A glutamate juts from a strand of the target, an O-methyltransferase from Paenibacillaceae, placing a negative charge beside a stretch of small side chains and a neighboring helix. A 63-residue minibinder lays two helices across this site. All structures and binding changes here are computed predictions, not laboratory measurements.

Target sequence: MYIEQLSLARQLDLVFNEIQEELSSLSSGIVFLHIRNNTIGKFGVIHDPIQGCESKDLSFHQGLTSKQIYAFKKMAIHSLKYKSHWTHGQISFEFALKNKKLATSVQFESNYNMANLLSRSNENISSRC

Starting binder: QEETPEEIAFSFLRLFARRLLRRLRARGEVGGDPQEDYEEILRKMMKNFSIFYQFFLQLNANQ

Predicted starting complex, target first:
Amino acid sequence: MYIEQLSLARQLDLVFNEIQEELSSLSSGIVFLHIRNNTIGKFGVIHDPIQGCESKDLSFHQGLTSKQIYAFKKMAIHSLKYKSHWTHGQISFEFALKNKKLATSVQFESNYNMANLLSRSNENISSRC
Amino acid sequence: QEETPEEIAFSFLRLFARRLLRRLRARGEVGGDPQEDYEEILRKMMKNFSIFYQFFLQLNANQ
Repeated sequence: MYIEQLSLARQLDLVFNEIQEELSSLSSGIVFLHIRNNTIGKFGVIHDPIQGCESKDLSFHQGLTSKQIYAFKKMAIHSLKYKSHWTHGQISFEFALKNKKLATSVQFESNYNMANLLSRSNENISSRC
Repeated sequence: QEETPEEIAFSFLRLFARRLLRRLRARGEVGGDPQEDYEEILRKMMKNFSIFYQFFLQLNANQ
């Protein structure tokens, strides 16, 4: 159903609302979005690797505060203005806390469908004859 | 005060570049010399350092 698709910005707001509890327990990671037809089809959070042979209390590290999560969301939405016009691909928002400082970065990855490209190429070659 | 805000922001950028390299290698999307691939990623990220730094300052403002 596509009659009233939410803008990507509105969809991203929903993503952050969904994962905010998880973010409050993380000091760094990556929020990823799989974009299909300009719609988020899948999203999630990549957690840092666990280091050490006997890690047992790493889950007690303080994560992002509510203010930091809100700031992160605002920055993530703002960064969409740097997205080119592709409709399929990935967006990754990396974040990290260090000494109570928060940093984020965004990566855009556009994807193209070879089957669609080959279909157009075959259509041109075969023509109507 | 050990580091300037700019040096702190740059330390985050290096962290992010290493994480991106790790992800790309795990996905089989790069396979050259790890140090050269890291430096190329970092160089590309540095092209937008002023924007990154402005975001960094805004994210930590009023804290």

Each mutant is made from the current lead and compared with it, beginning with the starting binder.

On the binder's second helix, Phe55 rests against target Met75 and His78, while Asn60 touches target Lys101 and hydrogen-bonds to the Leu102 backbone. Do F55L and N60D together disrupt the predicted association?

Yes, severely. Leu55 keeps only Met75. Asp60 forms a salt bridge with Lys101 but gives up the backbone bond, which binder Gln63 takes over, and binder Phe56 and Leu59 lose contact with Leu102. Thinner packing may be the cause, though neither mutation can be blamed alone.

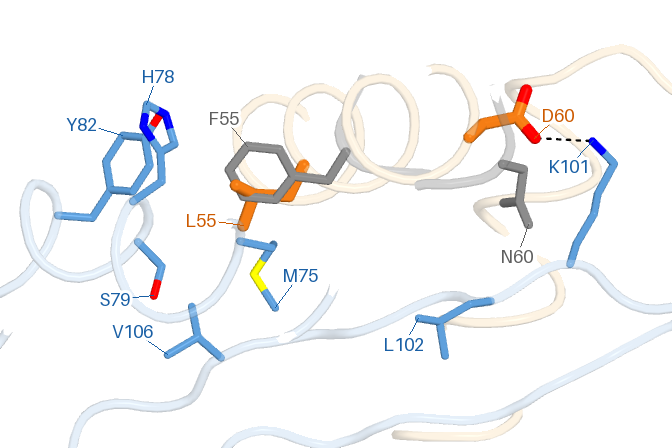
F55L and N60D near target Met75, His78, Lys101 and Leu102, with old side chains gray, new ones orange and target residues blue. Each close-up shows one of several predicted models, with close polar atoms joined by dashes; the text counts only contacts that most of the models share.

Binder Phe56 covers target Lys101, Leu102 and Ala103. Is F56I harmful or helpful to the modelled complex?

Very harmful. Isoleucine reaches only Ala103. It is still hydrophobic, but probably too short to span the strand as the ring does.

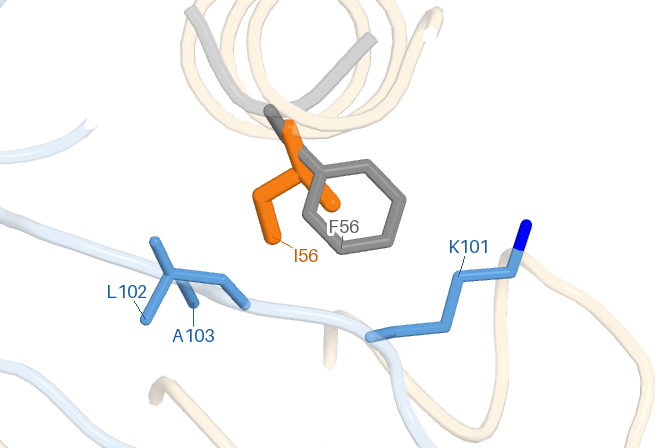
F56I beside target Lys101, Leu102 and Ala103.

On the binder's first helix, Phe16 lies across target residues Glu94 to Ala96 and Ala103 to Ser105, while Leu20 grazes target Gln107. Is the F16Y, L20M mutant predicted to be a better, worse or equivalent binder?

A much worse one. Tyr16 keeps the packing and adds hydrogen bonds to the Ala96 and Ala103 backbone, and Met20 still only brushes Gln107. Burying a hydroxyl may cost more than those bonds repay, but this mutant cannot separate the mutations.

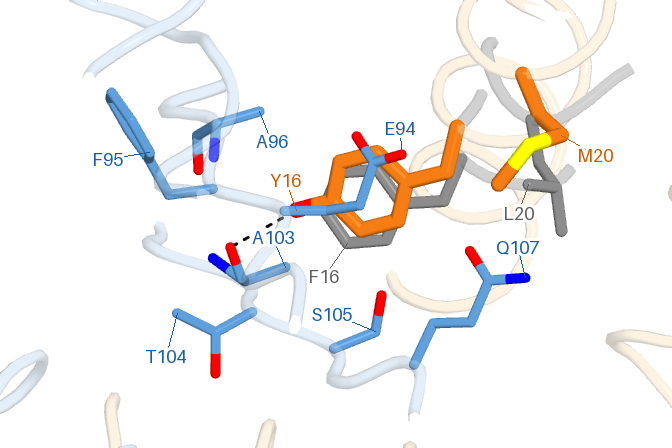
F16Y and L20M with target Glu94 to Ala96, Ala103 to Ser105 and Gln107.

Binder Arg23 leans on target Ile30 and forms a salt bridge with target Glu94. Would R23F be expected to mature affinity?

No, predicted affinity erodes. Phe23 settles against target Ile46 instead, and that nonpolar contact apparently does not replace the charge pair.

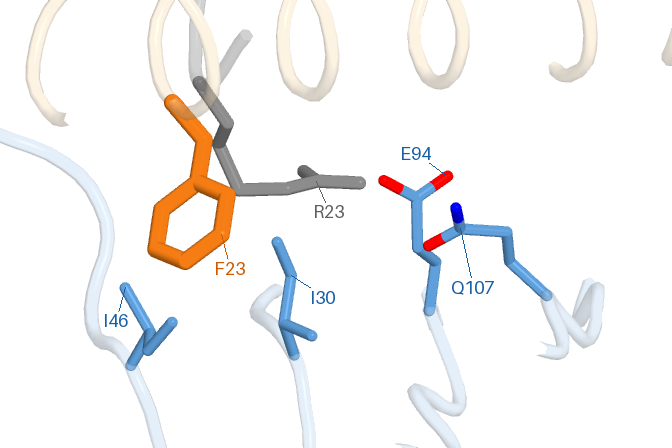
R23F among target Ile30, Ile46 and Glu94.

Glu2, in the binder's N-terminal loop, has no lasting contact with the target. Does E2P sacrifice predicted binding strength?

No, strength improves, and this mutant becomes the current lead. Pro2 makes no steady contact either, so the interface does not explain the gain. Proline might stiffen the loop ahead of the helix.

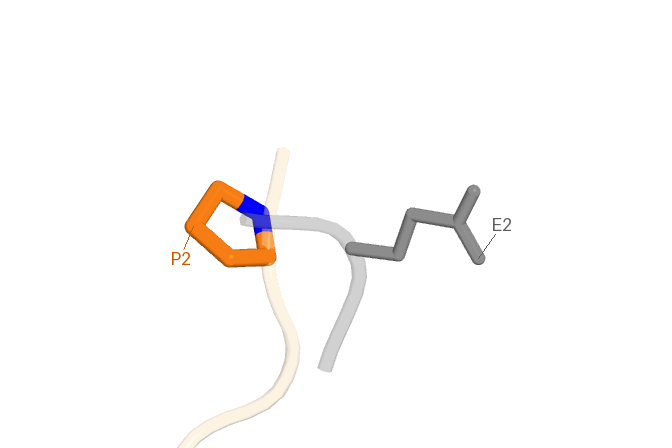
E2P, with no target residue near enough to draw.

Binder Arg19 hydrogen-bonds to target Ser28 and forms salt bridges with target Asp48 and Glu94. What affinity change is expected for R19P?

A large decrease, with no reliable bound arrangement. Proline removes the charge and lacks the backbone NH that a helix needs, so it probably damages both the contacts and the helix.

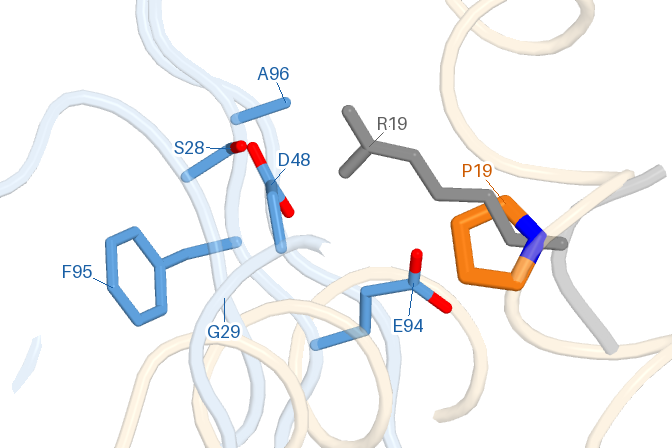
R19P laid onto the earlier design's pose, near target Ser28, Asp48 and Glu94.

Binder Phe12 nestles among target Ala96, Lys98, Lys101 and Ala103. Does F12Y disrupt the modelled association?

Yes, badly. Tyr12 hydrogen-bonds to the backbone of both lysines but stops packing against Lys101. The niche seems to suit a plain nonpolar ring.

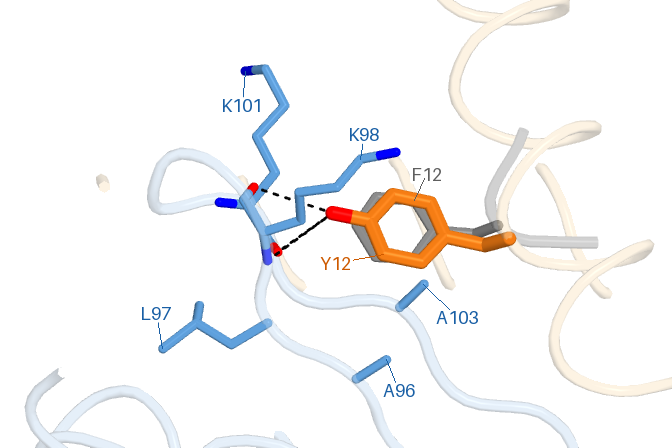
F12Y among target Ala96, Lys98, Lys101 and Ala103.

Binder Phe56 still lies over target Lys101, Leu102 and Ala103. Is F56E predicted to harm or help the complex?

It does great harm, and no trustworthy pose emerges. Despite the nearby lysine, a carboxylate is probably a poor cover for this surface. Together with F56I, this suggests a need for a broad hydrophobic side chain.

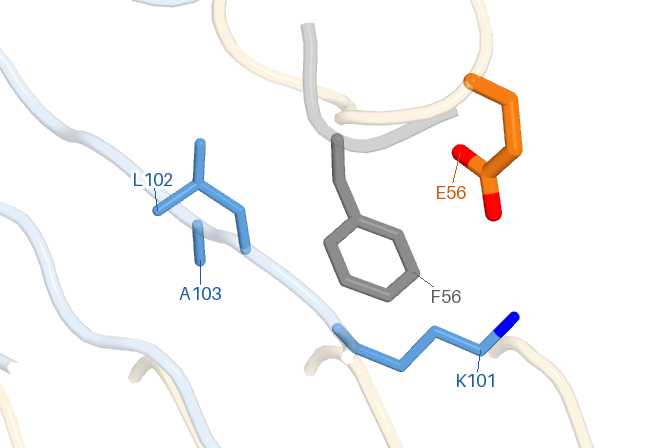
F56E laid onto the earlier design's pose, beside target Lys101, Leu102 and Ala103.

Ile51, on the binder's second helix, touches target Tyr82. Does I51W give a better, worse or equivalent predicted binder?

A worse one. Trp51 keeps the contact and adds a hydrogen bond to Tyr82, but binder Phe55 loses touch with target Ser79. The bulky ring may unsettle its neighbor.

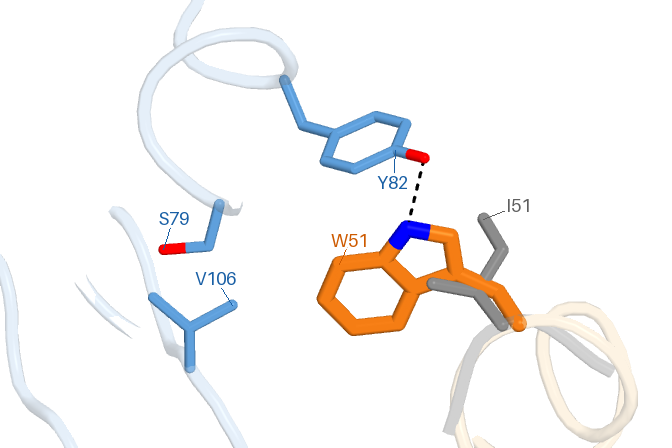
I51W near target Ser79, Tyr82 and Val106.

Binder Gln58 lies against Met75 on the target's helix. Would Q58M count as affinity-maturing in the predictions?

Yes, it matures affinity and becomes the current lead. Met58 packs against target His78, and binder Phe55 gains target Val106, although binder Arg19 loses Glu94. A flexible nonpolar chain plausibly fits this helix face better than an amide.

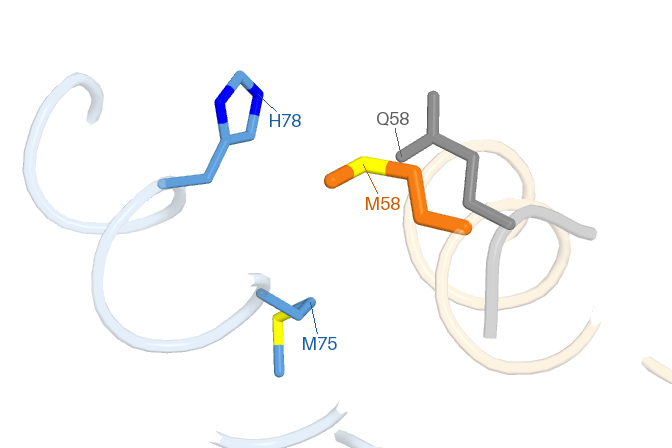
Q58M beside target Met75 and His78.

In this lead, binder Arg23 retains its salt bridge to target Glu94. Does R23F sacrifice predicted strength here?

Yes, and heavily. Phe23 again turns to target Ile46. Binder Arg19 regains Glu94, but the binder's Met58 loses His78 and its Phe55 loses Val106. A second loss suggests that Arg23's own charge matters.

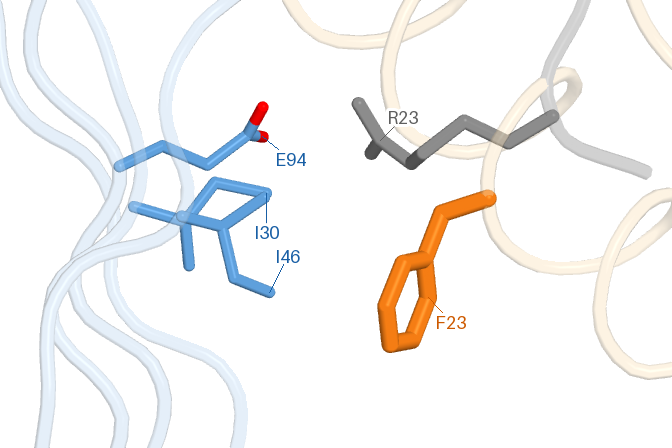
R23F near target Ile30, Ile46 and Glu94.

Glu3, in the binder's N-terminal loop, makes no steady target contact. What affinity change is expected for E3P?

None to speak of, so the lead stays. Pro3 also remains clear of the target, and a lost hydrogen bond from binder Ser11 to target Lys98 has little apparent cost.

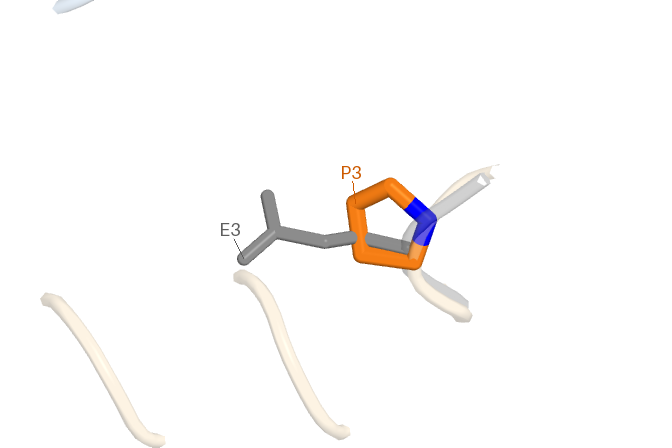
E3P, with no target residue close enough to show.

Binder Phe12 sits against target Ala96, Lys98, Lys101 and Ala103. Does F12H disrupt the predicted association?

Yes, greatly. His12 hydrogen-bonds to the Ala96 backbone but lets go of Lys101, and the contacts with target His78 and Val106 also vanish. As with tyrosine, a more polar ring appears ill suited here.

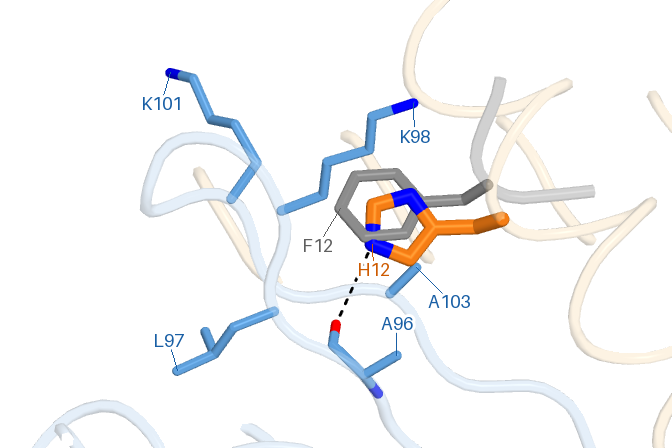
F12H among target Ala96, Lys98, Lys101 and Ala103.

Binder Arg19 now hydrogen-bonds to target Ser28, and binder Arg23 pairs with target Glu94. Are R19Y and R23L together harmful or helpful to the modelled complex?

Very harmful. Tyr19 packs against target Ile30 and Asp48, hydrogen-bonding to the latter, and Leu23 meets target Ile46. Stripping both positive charges from an acidic patch is the likely cause, though each mutation's share is unknown.

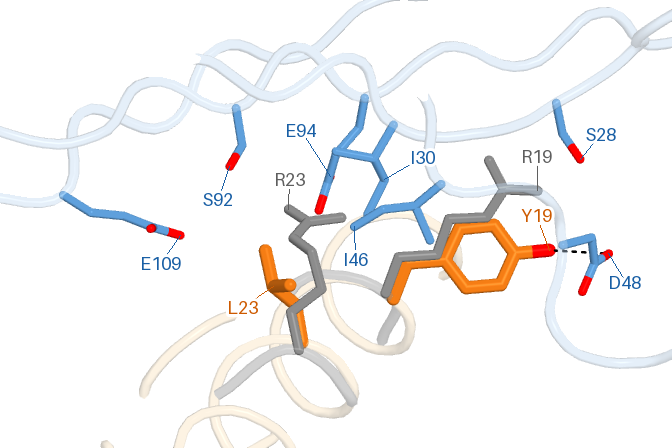
R19Y and R23L, with the old binder laid onto the new pose, near target Ile30, Ile46, Asp48 and Glu94.

Binder Gln54 skims target Tyr82, and binder Met58 rests on target His78. Is the Q54S, M58Q mutant predicted to be better, worse or equivalent?

Worse. Neither new residue holds a steady contact, and binder Phe55 loses target Val106. This fits the earlier gain from methionine, although Q54S may also contribute.

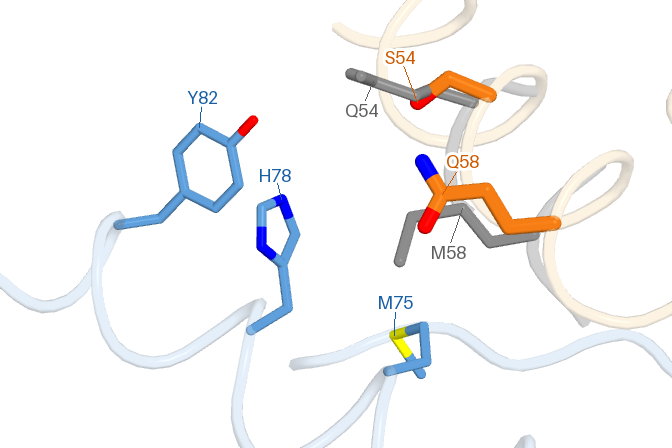
Q54S and M58Q near target Met75, His78 and Tyr82.

Binder Phe55 now spans target Met75, Ser79, Tyr82 and Val106. Would F55I be expected to mature affinity?

No, predicted affinity erodes sharply. Ile55 keeps only Met75, as leucine did, and binder Ile51, Phe52 and Met58 each lose packing. The ring probably seats this whole stretch of helix.

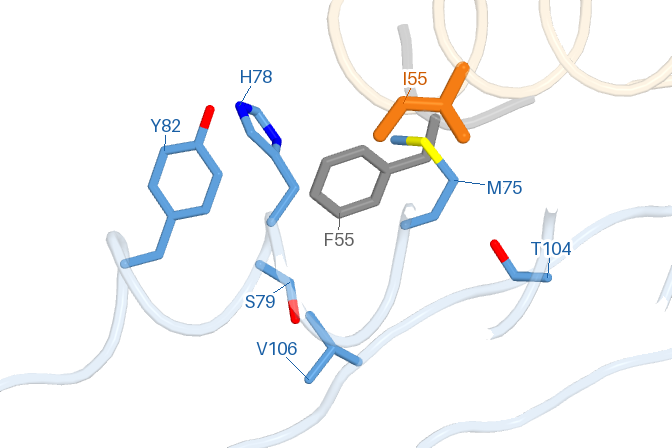
F55I with target Met75, Ser79, Tyr82 and Val106.

Neither Leu20 on the binder's first helix nor Glu36 on its second holds a steady target contact. Do L20K and E36A together sacrifice predicted strength?

No, strength improves, and both mutations enter the current lead. Lys20 only grazes target Gln107 and Ala36 has no steady partner, so contacts do not account for the result. The more positive net charge might suit the acidic patch, but neither mutation is tested alone.

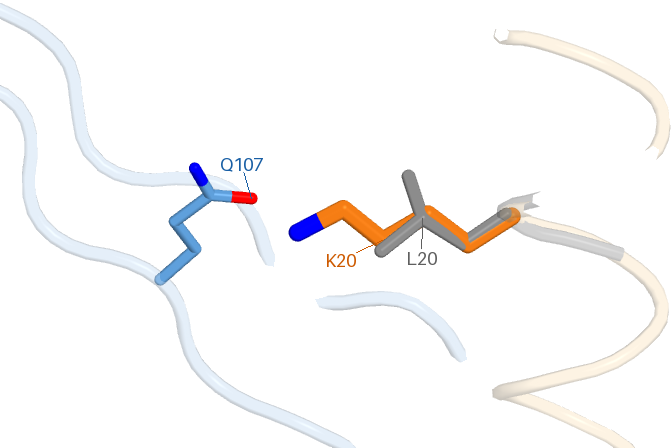
L20K near target Gln107.

Binder Phe16 still covers target Glu94 to Ala96 and Ala103 to Ser105. What affinity change is expected for F16Y alone?

A decrease. Tyr16 again keeps the packing and bonds to the Ala96 and Ala103 backbone. This time the hydroxyl is the only change, and the inference is that burying it costs more than its bonds return.

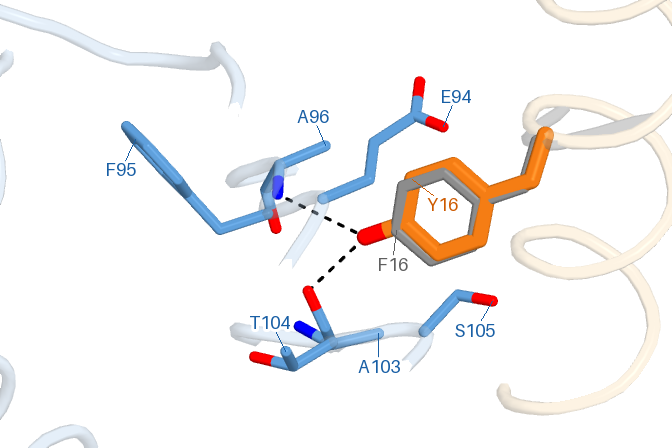
F16Y over target Glu94 to Ala96 and Ala103 to Ser105.

The best design overall carries E2P, L20K, E36A and Q58M. It is predicted to bind far better than the starting binder, with a confidently modelled interface.

Final binder: QPETPEEIAFSFLRLFARRKLRRLRARGEVGGDPQADYEEILRKMMKNFSIFYQFFLMLNANQ

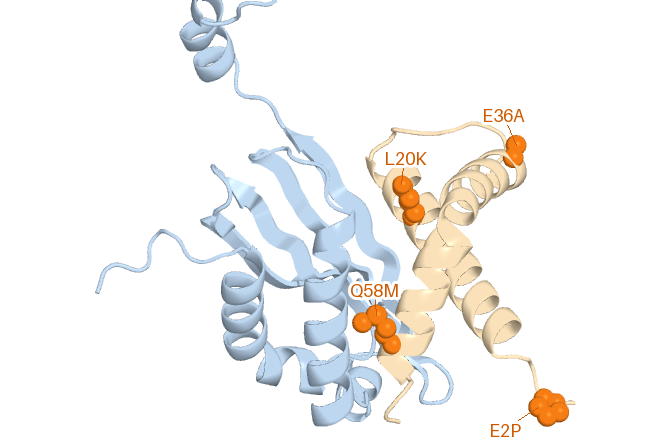
The final complex, with the target pale blue, the binder pale orange and side chains that differ from the start as orange spheres.

Against this target, the predictions favor phenylalanine at binder positions 12, 16 and 56, covering the strands around target Ala96 and Ala103, and at 55, reaching from target Met75 to Val106. They favor methionine at 58 against target Met75 and His78, isoleucine over tryptophan at 51, and arginines at 19 and 23 facing target Asp48 and Glu94. Binder Phe52 and Leu59 add nonpolar packing but are never varied, and binder Asn60, which bonds to the target's Leu102 backbone, is changed only in a pair.

The predictions argue against shrinking the phenylalanines at 55 and 56, making those at 12, 16 or 56 more polar, trading away the arginines, and putting proline within the first helix. An extra hydrogen bond is no assurance of a predicted gain, while residues away from the interface can still be worth varying.